# Side-chain swaps in a nanobody against a phage head-tail adapter protein

The target is a phage head-tail adapter protein from Alphaproteobacteria: MPGKSLIERIRFERPVSASDGQGGRKDGWETVITCRAQYTRLRGSEMVLADRLEGIQATVIRVRSAAQTRAVTTDWRIVDDRTGETFNIRSSIETDDRIYIDFAAESGVAT

The starting binder is a 123-residue nanobody (VHH): EVQLVESGGGLVQPGRSLTLSCAASGFTFSSSVLGWYRQAPGKQRELVAAIVNDLTLYADSVKGRFTISRDNAKNSIYLQMNSLRPEDTALYYCAKAKDLAAVNSASGRYNYWGQGTQVTVSS

In silico complex, binder last:
Amino acid sequence: MPGKSLIERIRFERPVSASDGQGGRKDGWETVITCRAQYTRLRGSEMVLADRLEGIQATVIRVRSAAQTRAVTTDWRIVDDRTGETFNIRSSIETDDRIYIDFAAESGVAT
Amino acid sequence: EVQLVESGGGLVQPGRSLTLSCAASGFTFSSSVLGWYRQAPGKQRELVAAIVNDLTLYADSVKGRFTISRDNAKNSIYLQMNSLRPEDTALYYCAKAKDLAAVNSASGRYNYWGQGTQVTVSS
């Protein structure tokens, strides 16, 4: 189960902020990494993040551990390159064998 | 060797509280995916709560009633169980998951398990 093929294509995007006219800020995203990933949804009993009161379906997004993917922090986001679905990163942890990083992620858009 | 020792189970009346403890050894505790699972008679083992770094995860059936916590200094995790119901009756296991993707797995192949502590909620 863990370690299935990485068949999904995702982008890791870093937040960027630019001043525009000194009257405001424009927030945006910069694609830094495009890579293969595996999704595992945490089914049945929903993951409920400690900082949320509403149930949000959590997805584990697994990528190969590399210098680039180890640099990702929780203020980055993940975008499914095929569907455009965005995910907020809530936590990351390298697998025990150190081959992969698992990101705990949730869809980034409230209803 | 991975060791997980549960304690704190018992017989309690509905609406009461219990705290389960799990002492862990034989692995790097602070960077591990740890959790509580339970198995009721005739049912499959299921995830109750998990903790990794600052992330806590709960089954819908226990959300708002149970709280998982971790004390890295004591290499221990805890499950505070409030407002207990007869449906919470089960053998409760402390477990170390291989990785975050395995946290939903009830399989012994991908998790290390303790022997369990019985919680019985009955009038």

The site lies mostly on the target's strands, where nonpolar M47, L49, V60, I93 and A104 mix with polar S91 and charged R62 and D102. Target loops add L42, E46, T95 and D96. Numbering runs sequentially along each chain, without an antibody scheme.

All structures and outcomes here are computed from models of the interface, and none is measured. Each mutant is made from, and compared with, the parent sequence, meaning the best design so far.

## L57F and D99W

Binder L57, in CDR2, rests on target M47 and L49. Binder D99, in CDR3, forms a salt bridge with target R62, touches T95 and lies near the like-charged D102. Which way does predicted affinity move with L57F and D99W?

Downward, so the parent sequence stays. The mutant has no reliable placement on the target. Aromatic rings may be too bulky here, but neither swap can be blamed alone.

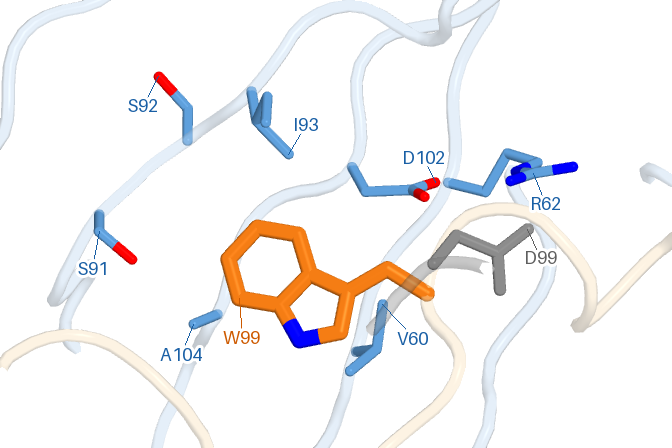
D99W is shown with target R62, I93 and D102, with the old side chain gray, the new one orange and target residues blue. The close-ups each come from a single predicted structure, whose polar contacts are dashed; the description keeps to bonds found in a majority of the models.

## D99N and Y110L

Binder D99 pairs with target R62, while Y110, also in CDR3, lies against target M1 and P2 and hydrogen-bonds to the M1 backbone. True or false: D99N with Y110L is predicted to favor binding.

False; the pair is predicted to disfavor binding and is dropped. Its bound arrangement is uncertain. Losing the salt bridge, the tyrosine's contacts or both could be responsible.

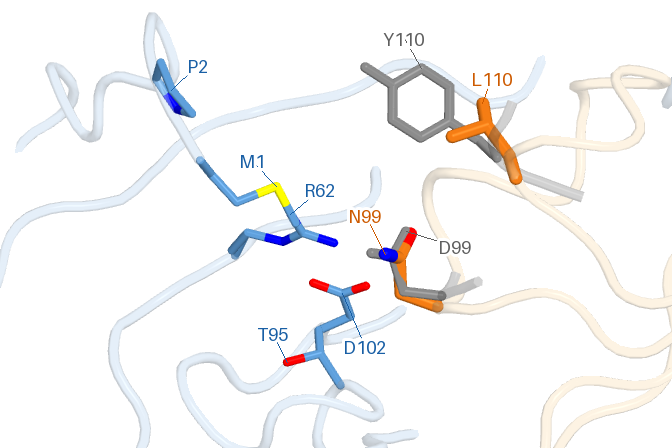
D99N and Y110L are shown with target M1, P2, R62, T95 and D102.

## V103F

Binder V103, in CDR3, leans on target L42. Is modelled binding enhanced by V103F?

No, it is diminished, and valine stays. The model cannot place this mutant with confidence, so a poor fit for the larger ring is only a guess.

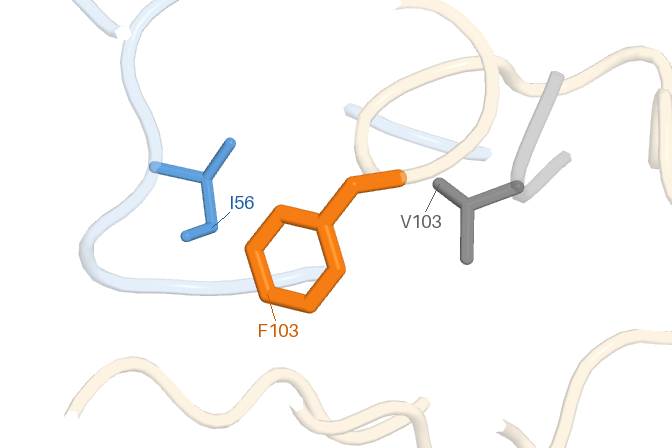
V103F is shown near target I56, with the old binder laid onto the new pose.

## D99S

Binder D99 still touches target T95 and has both positive R62 and negative D102 as neighbors. Where does predicted affinity go with D99S?

Sharply upward, and this mutant becomes the parent sequence. S99 hydrogen-bonds to target R62 and still touches T95. Elsewhere, binder K98 gains a backbone hydrogen bond with target D96, while binder D60 and K63 lose contact with target E46 and V48, respectively.

Serine probably relieves repulsion from D102 while still engaging R62. Tryptophan and asparagine also remove the charge, but both are larger and come with a second swap, which may explain the difference.

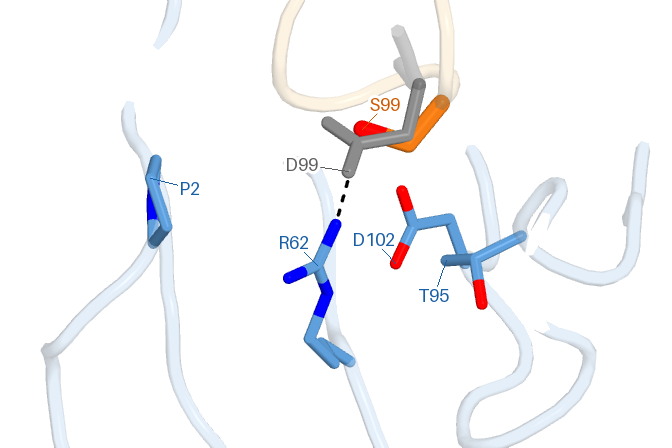
D99S is shown with target R62, T95 and D102.

## L55I and N104L

Binder L55, in CDR2, contacts target S91, and binder N104, in CDR3, contacts target L42. True or false: L55I with N104L should favor binding in the model.

False; predicted binding is far weaker, and both swaps are discarded. No dependable pose emerges. Isoleucine's branching near the backbone or leucine's shape at 104 might fit poorly, but their effects cannot be separated.

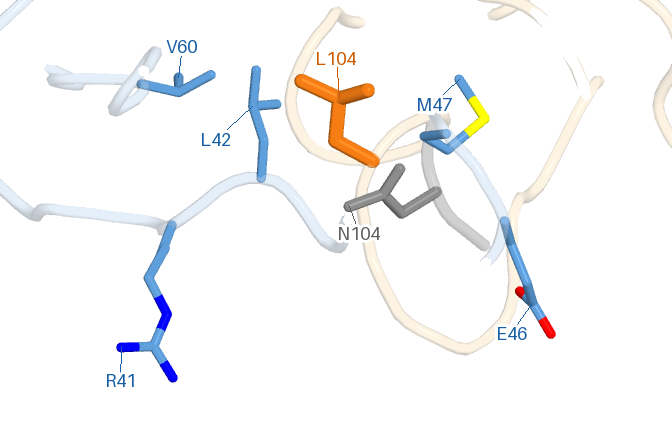
N104L is shown with target L42, M47 and V60.

## L100K

Binder L100, in CDR3, nestles against target V60, D102 and A104, and its backbone hydrogen-bonds to D102. Does L100K enhance computed binding?

No, it greatly diminishes it, so leucine stays. The mutant's position on the target is unresolved. Although target D102 is acidic, burying a charge against V60 and A104 is likely to be costly.

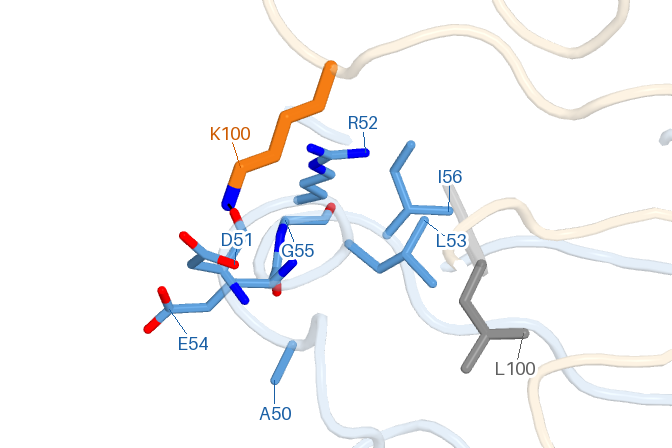
L100K is shown near target residues A50 to I56, with the old binder laid onto the new pose.

## N104V and S107D

Binder N104 rests on target L42, while S107, also in CDR3, makes no lasting target contact. In which direction do N104V and S107D move predicted affinity?

Upward, and both enter the parent sequence. V104 keeps the L42 contact, and D107 likewise finds no steady partner. A compact nonpolar side chain plausibly suits L42 better than an amide does, though an indirect contribution from D107 cannot be excluded.

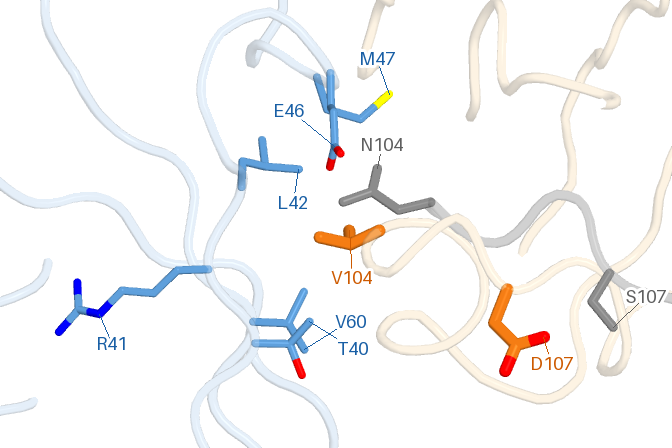
N104V and S107D are shown with target T40, L42 and V60.

## L100K alongside V104 and D107

In the updated parent sequence, binder L100 still contacts target V60, D102 and A104. True or false: in this setting, L100K is expected to favor binding.

False; it strongly disfavors predicted binding and is rejected. Again there is no trustworthy pose. The same result in both backgrounds suggests that this patch needs a nonpolar partner.

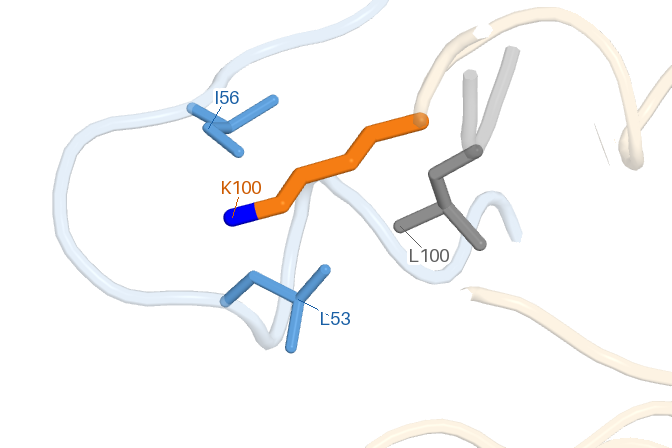
L100K is shown near target L53 and I56, with the old binder laid onto the new pose.

## A59R

Binder A59, in CDR2, only grazes target E46 and M47. Is predicted binding enhanced by A59R?

No, it is essentially unaltered, and alanine stays. R59 lies against target E46 and forms a salt bridge with it. The cost of drawing charges out of water and ordering a long side chain may cancel the attraction.

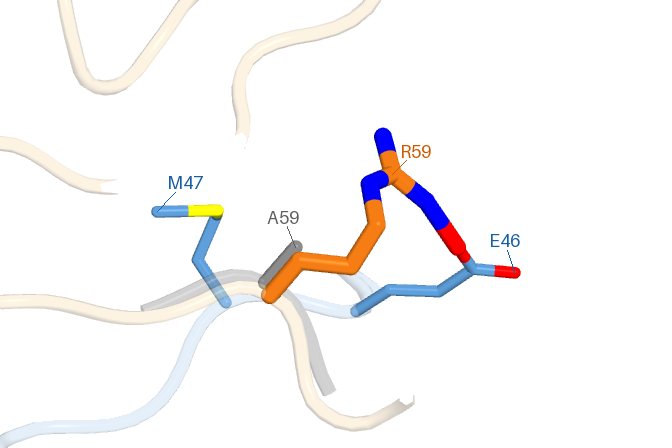
A59R is shown with target E46 and M47.

## A59G and L100F

Binder A59 brushes target E46 and M47, and binder L100 sits on target V60, D102 and A104. Which way does computed affinity shift with A59G and L100F?

Downward, so neither is kept. G59 scarcely reaches E46, while F100 retains leucine's partners and its backbone hydrogen bond. These similar contacts do not explain the loss; glycine's flexibility or the ring's bulk could contribute.

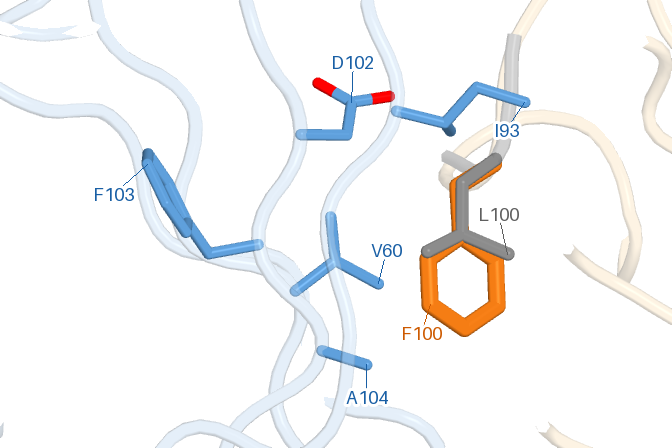
L100F is shown with target V60, I93, D102 and A104.

## V33L

Binder V33, in CDR1, presses against target I93. True or false: V33L is predicted to favor binding.

False; modelled binding is much weaker, and valine stays. L33 still touches I93, so the contacts give no clear cause. The longer side chain may crowd a spot that valine already fills.

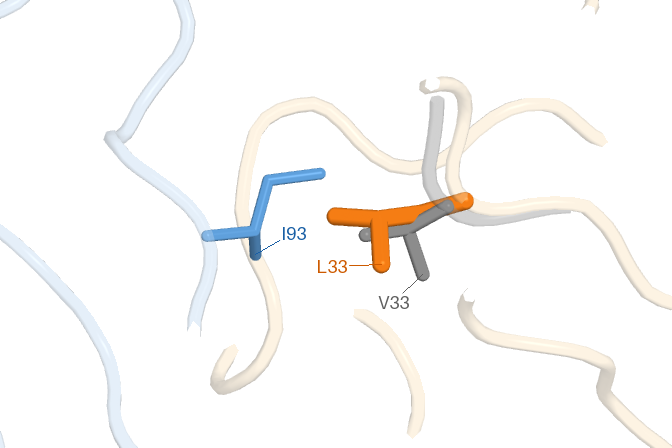
V33L is shown with target I93.

## T56P and A101V

Binder T56, in CDR2, shares a backbone hydrogen bond with target A50. The backbone of binder A101, in CDR3, bonds to target D102. Do T56P and A101V enhance modelled binding?

Yes, they do, and both join the parent sequence. The hydrogen bonds persist, while P56 now rests on target A50 and V101 reaches target V60 and R62. Added packing around existing backbone bonds is a likely reason, though each swap's share is unknown.

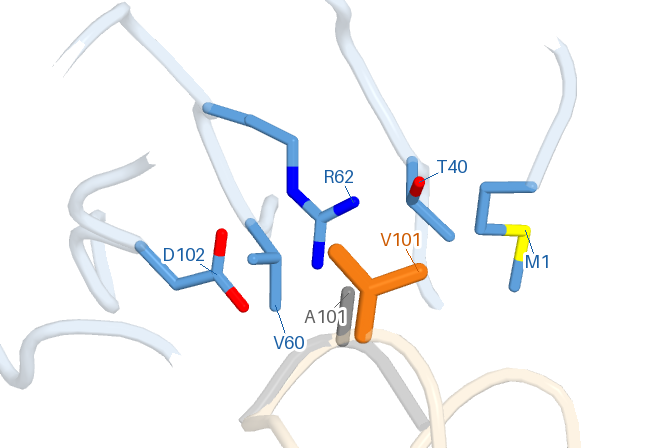
A101V is shown with target V60, R62 and D102.

## S31K

Binder S31, in CDR1, makes only glancing contact with target I93. Where does predicted affinity move with S31K?

Nowhere much; it stays about level, and serine is retained. K31 also just skims I93, suggesting that this position is too peripheral for the swap to matter.

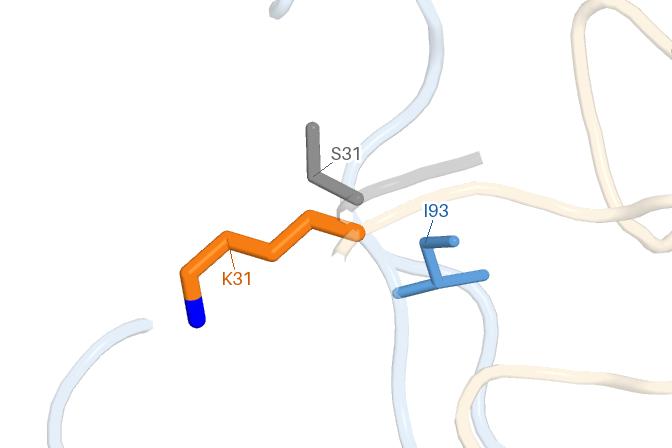
S31K is shown with target I93.

## K98P

Binder K98, in CDR3, lies against target D96, and their backbones share a hydrogen bond. True or false: K98P should favor binding in the model.

True, and the mutant becomes the parent sequence. P98 keeps the same contacts, so they do not account for the gain. Proline restricts the backbone and may hold CDR3 closer to its bound shape.

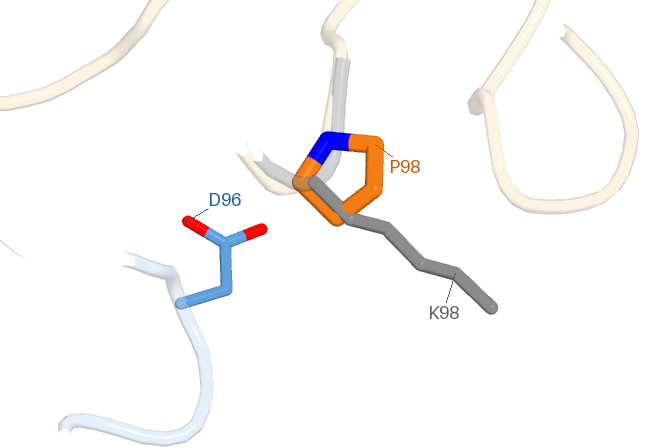
K98P is shown with target D96.

## K96E

Binder K96, in CDR3, forms a salt bridge with target D96. Is computed binding enhanced by K96E?

No, it is diminished, and lysine stays. Binder E96 puts a negative charge beside target D96, probably turning attraction into repulsion. A new hydrogen bond from binder N111 to that aspartate apparently fails to compensate.

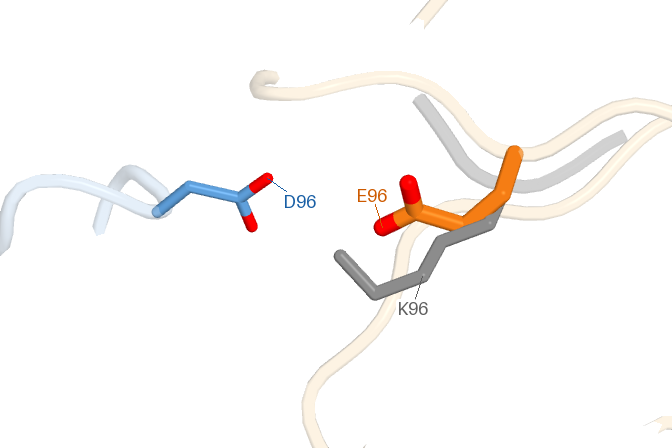
Binder swap K96E is shown with target D96.

## L55G and V101A

Binder L55 now lies across target L49, R90 and S91. Binder V101 contacts target R62 and D102, with a backbone hydrogen bond to the latter. Which direction does predicted affinity take with L55G and V101A?

Steeply downward, so the parent sequence stands. The model finds no convincing bound arrangement. Both swaps trim side chains that touch the target, so lost packing is plausible, but neither is tested alone.

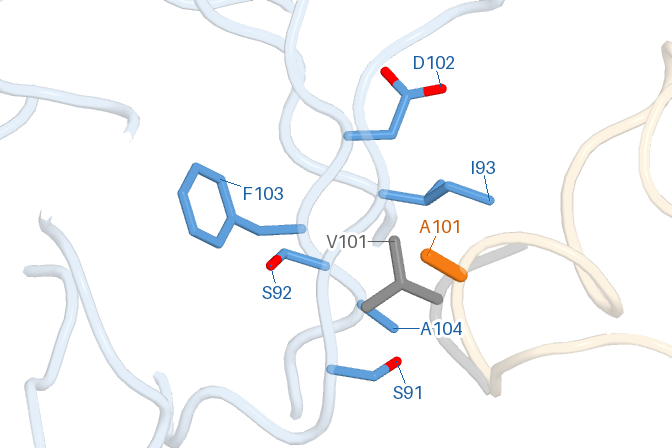
V101A is shown near target S91, I93 and D102, with the old binder laid onto the new pose.

## The resulting design

The best design overall carries T56P, K98P, D99S, A101V, N104V and S107D: EVQLVESGGGLVQPGRSLTLSCAASGFTFSSSVLGWYRQAPGKQRELVAAIVNDLPLYADSVKGRFTISRDNAKNSIYLQMNSLRPEDTALYYCAKAPSLVAVVSADGRYNYWGQGTQVTVSS

Its predicted binding is far better than that of the starting nanobody, and its interface is modelled with confidence.

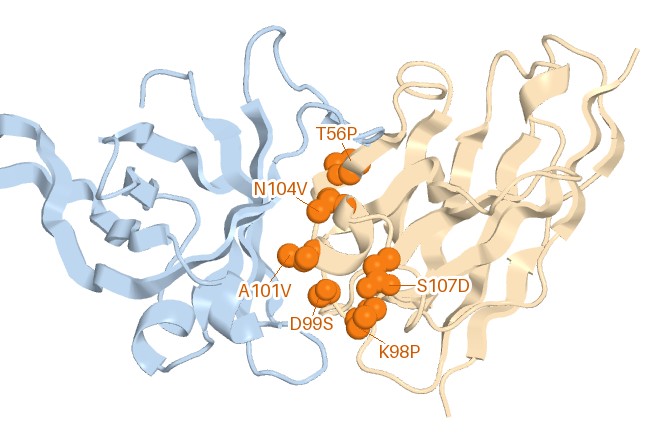
The final complex shows the target in pale blue and the binder in pale orange, with side chains that differ from the start as orange spheres.

## What this target wants from a binder

In CDR3, the predictions favor a positive residue at binder position 96 facing target D96, proline at 98, and a small, neutral hydrogen-bonding residue at 99 facing target R62. They also favor modest nonpolar side chains: binder L100 on target V60 and A104, binder V101 on target R62 and D102, and binder V104 on target T40, L42 and V60.

Elsewhere in the model, binder V33 and V52 cover target I93, binder N53 hydrogen-bonds to target S91 and S92, and binder L55 and L57 meet target L49. The backbones of binder P56 and Y58 bond to target A50 and V48, respectively. Support for binder P56, V101 and V104 comes only from paired swaps.

The predictions argue against lysine at binder position 100, acids at 96 or 99, and larger side chains at 33 or 103. Paired swaps also suggest caution about altering binder L55 or putting rings at 57, 99 or 100. Positive charges at binder positions 31 and 59 bring no clear predicted gain, even where a salt bridge forms.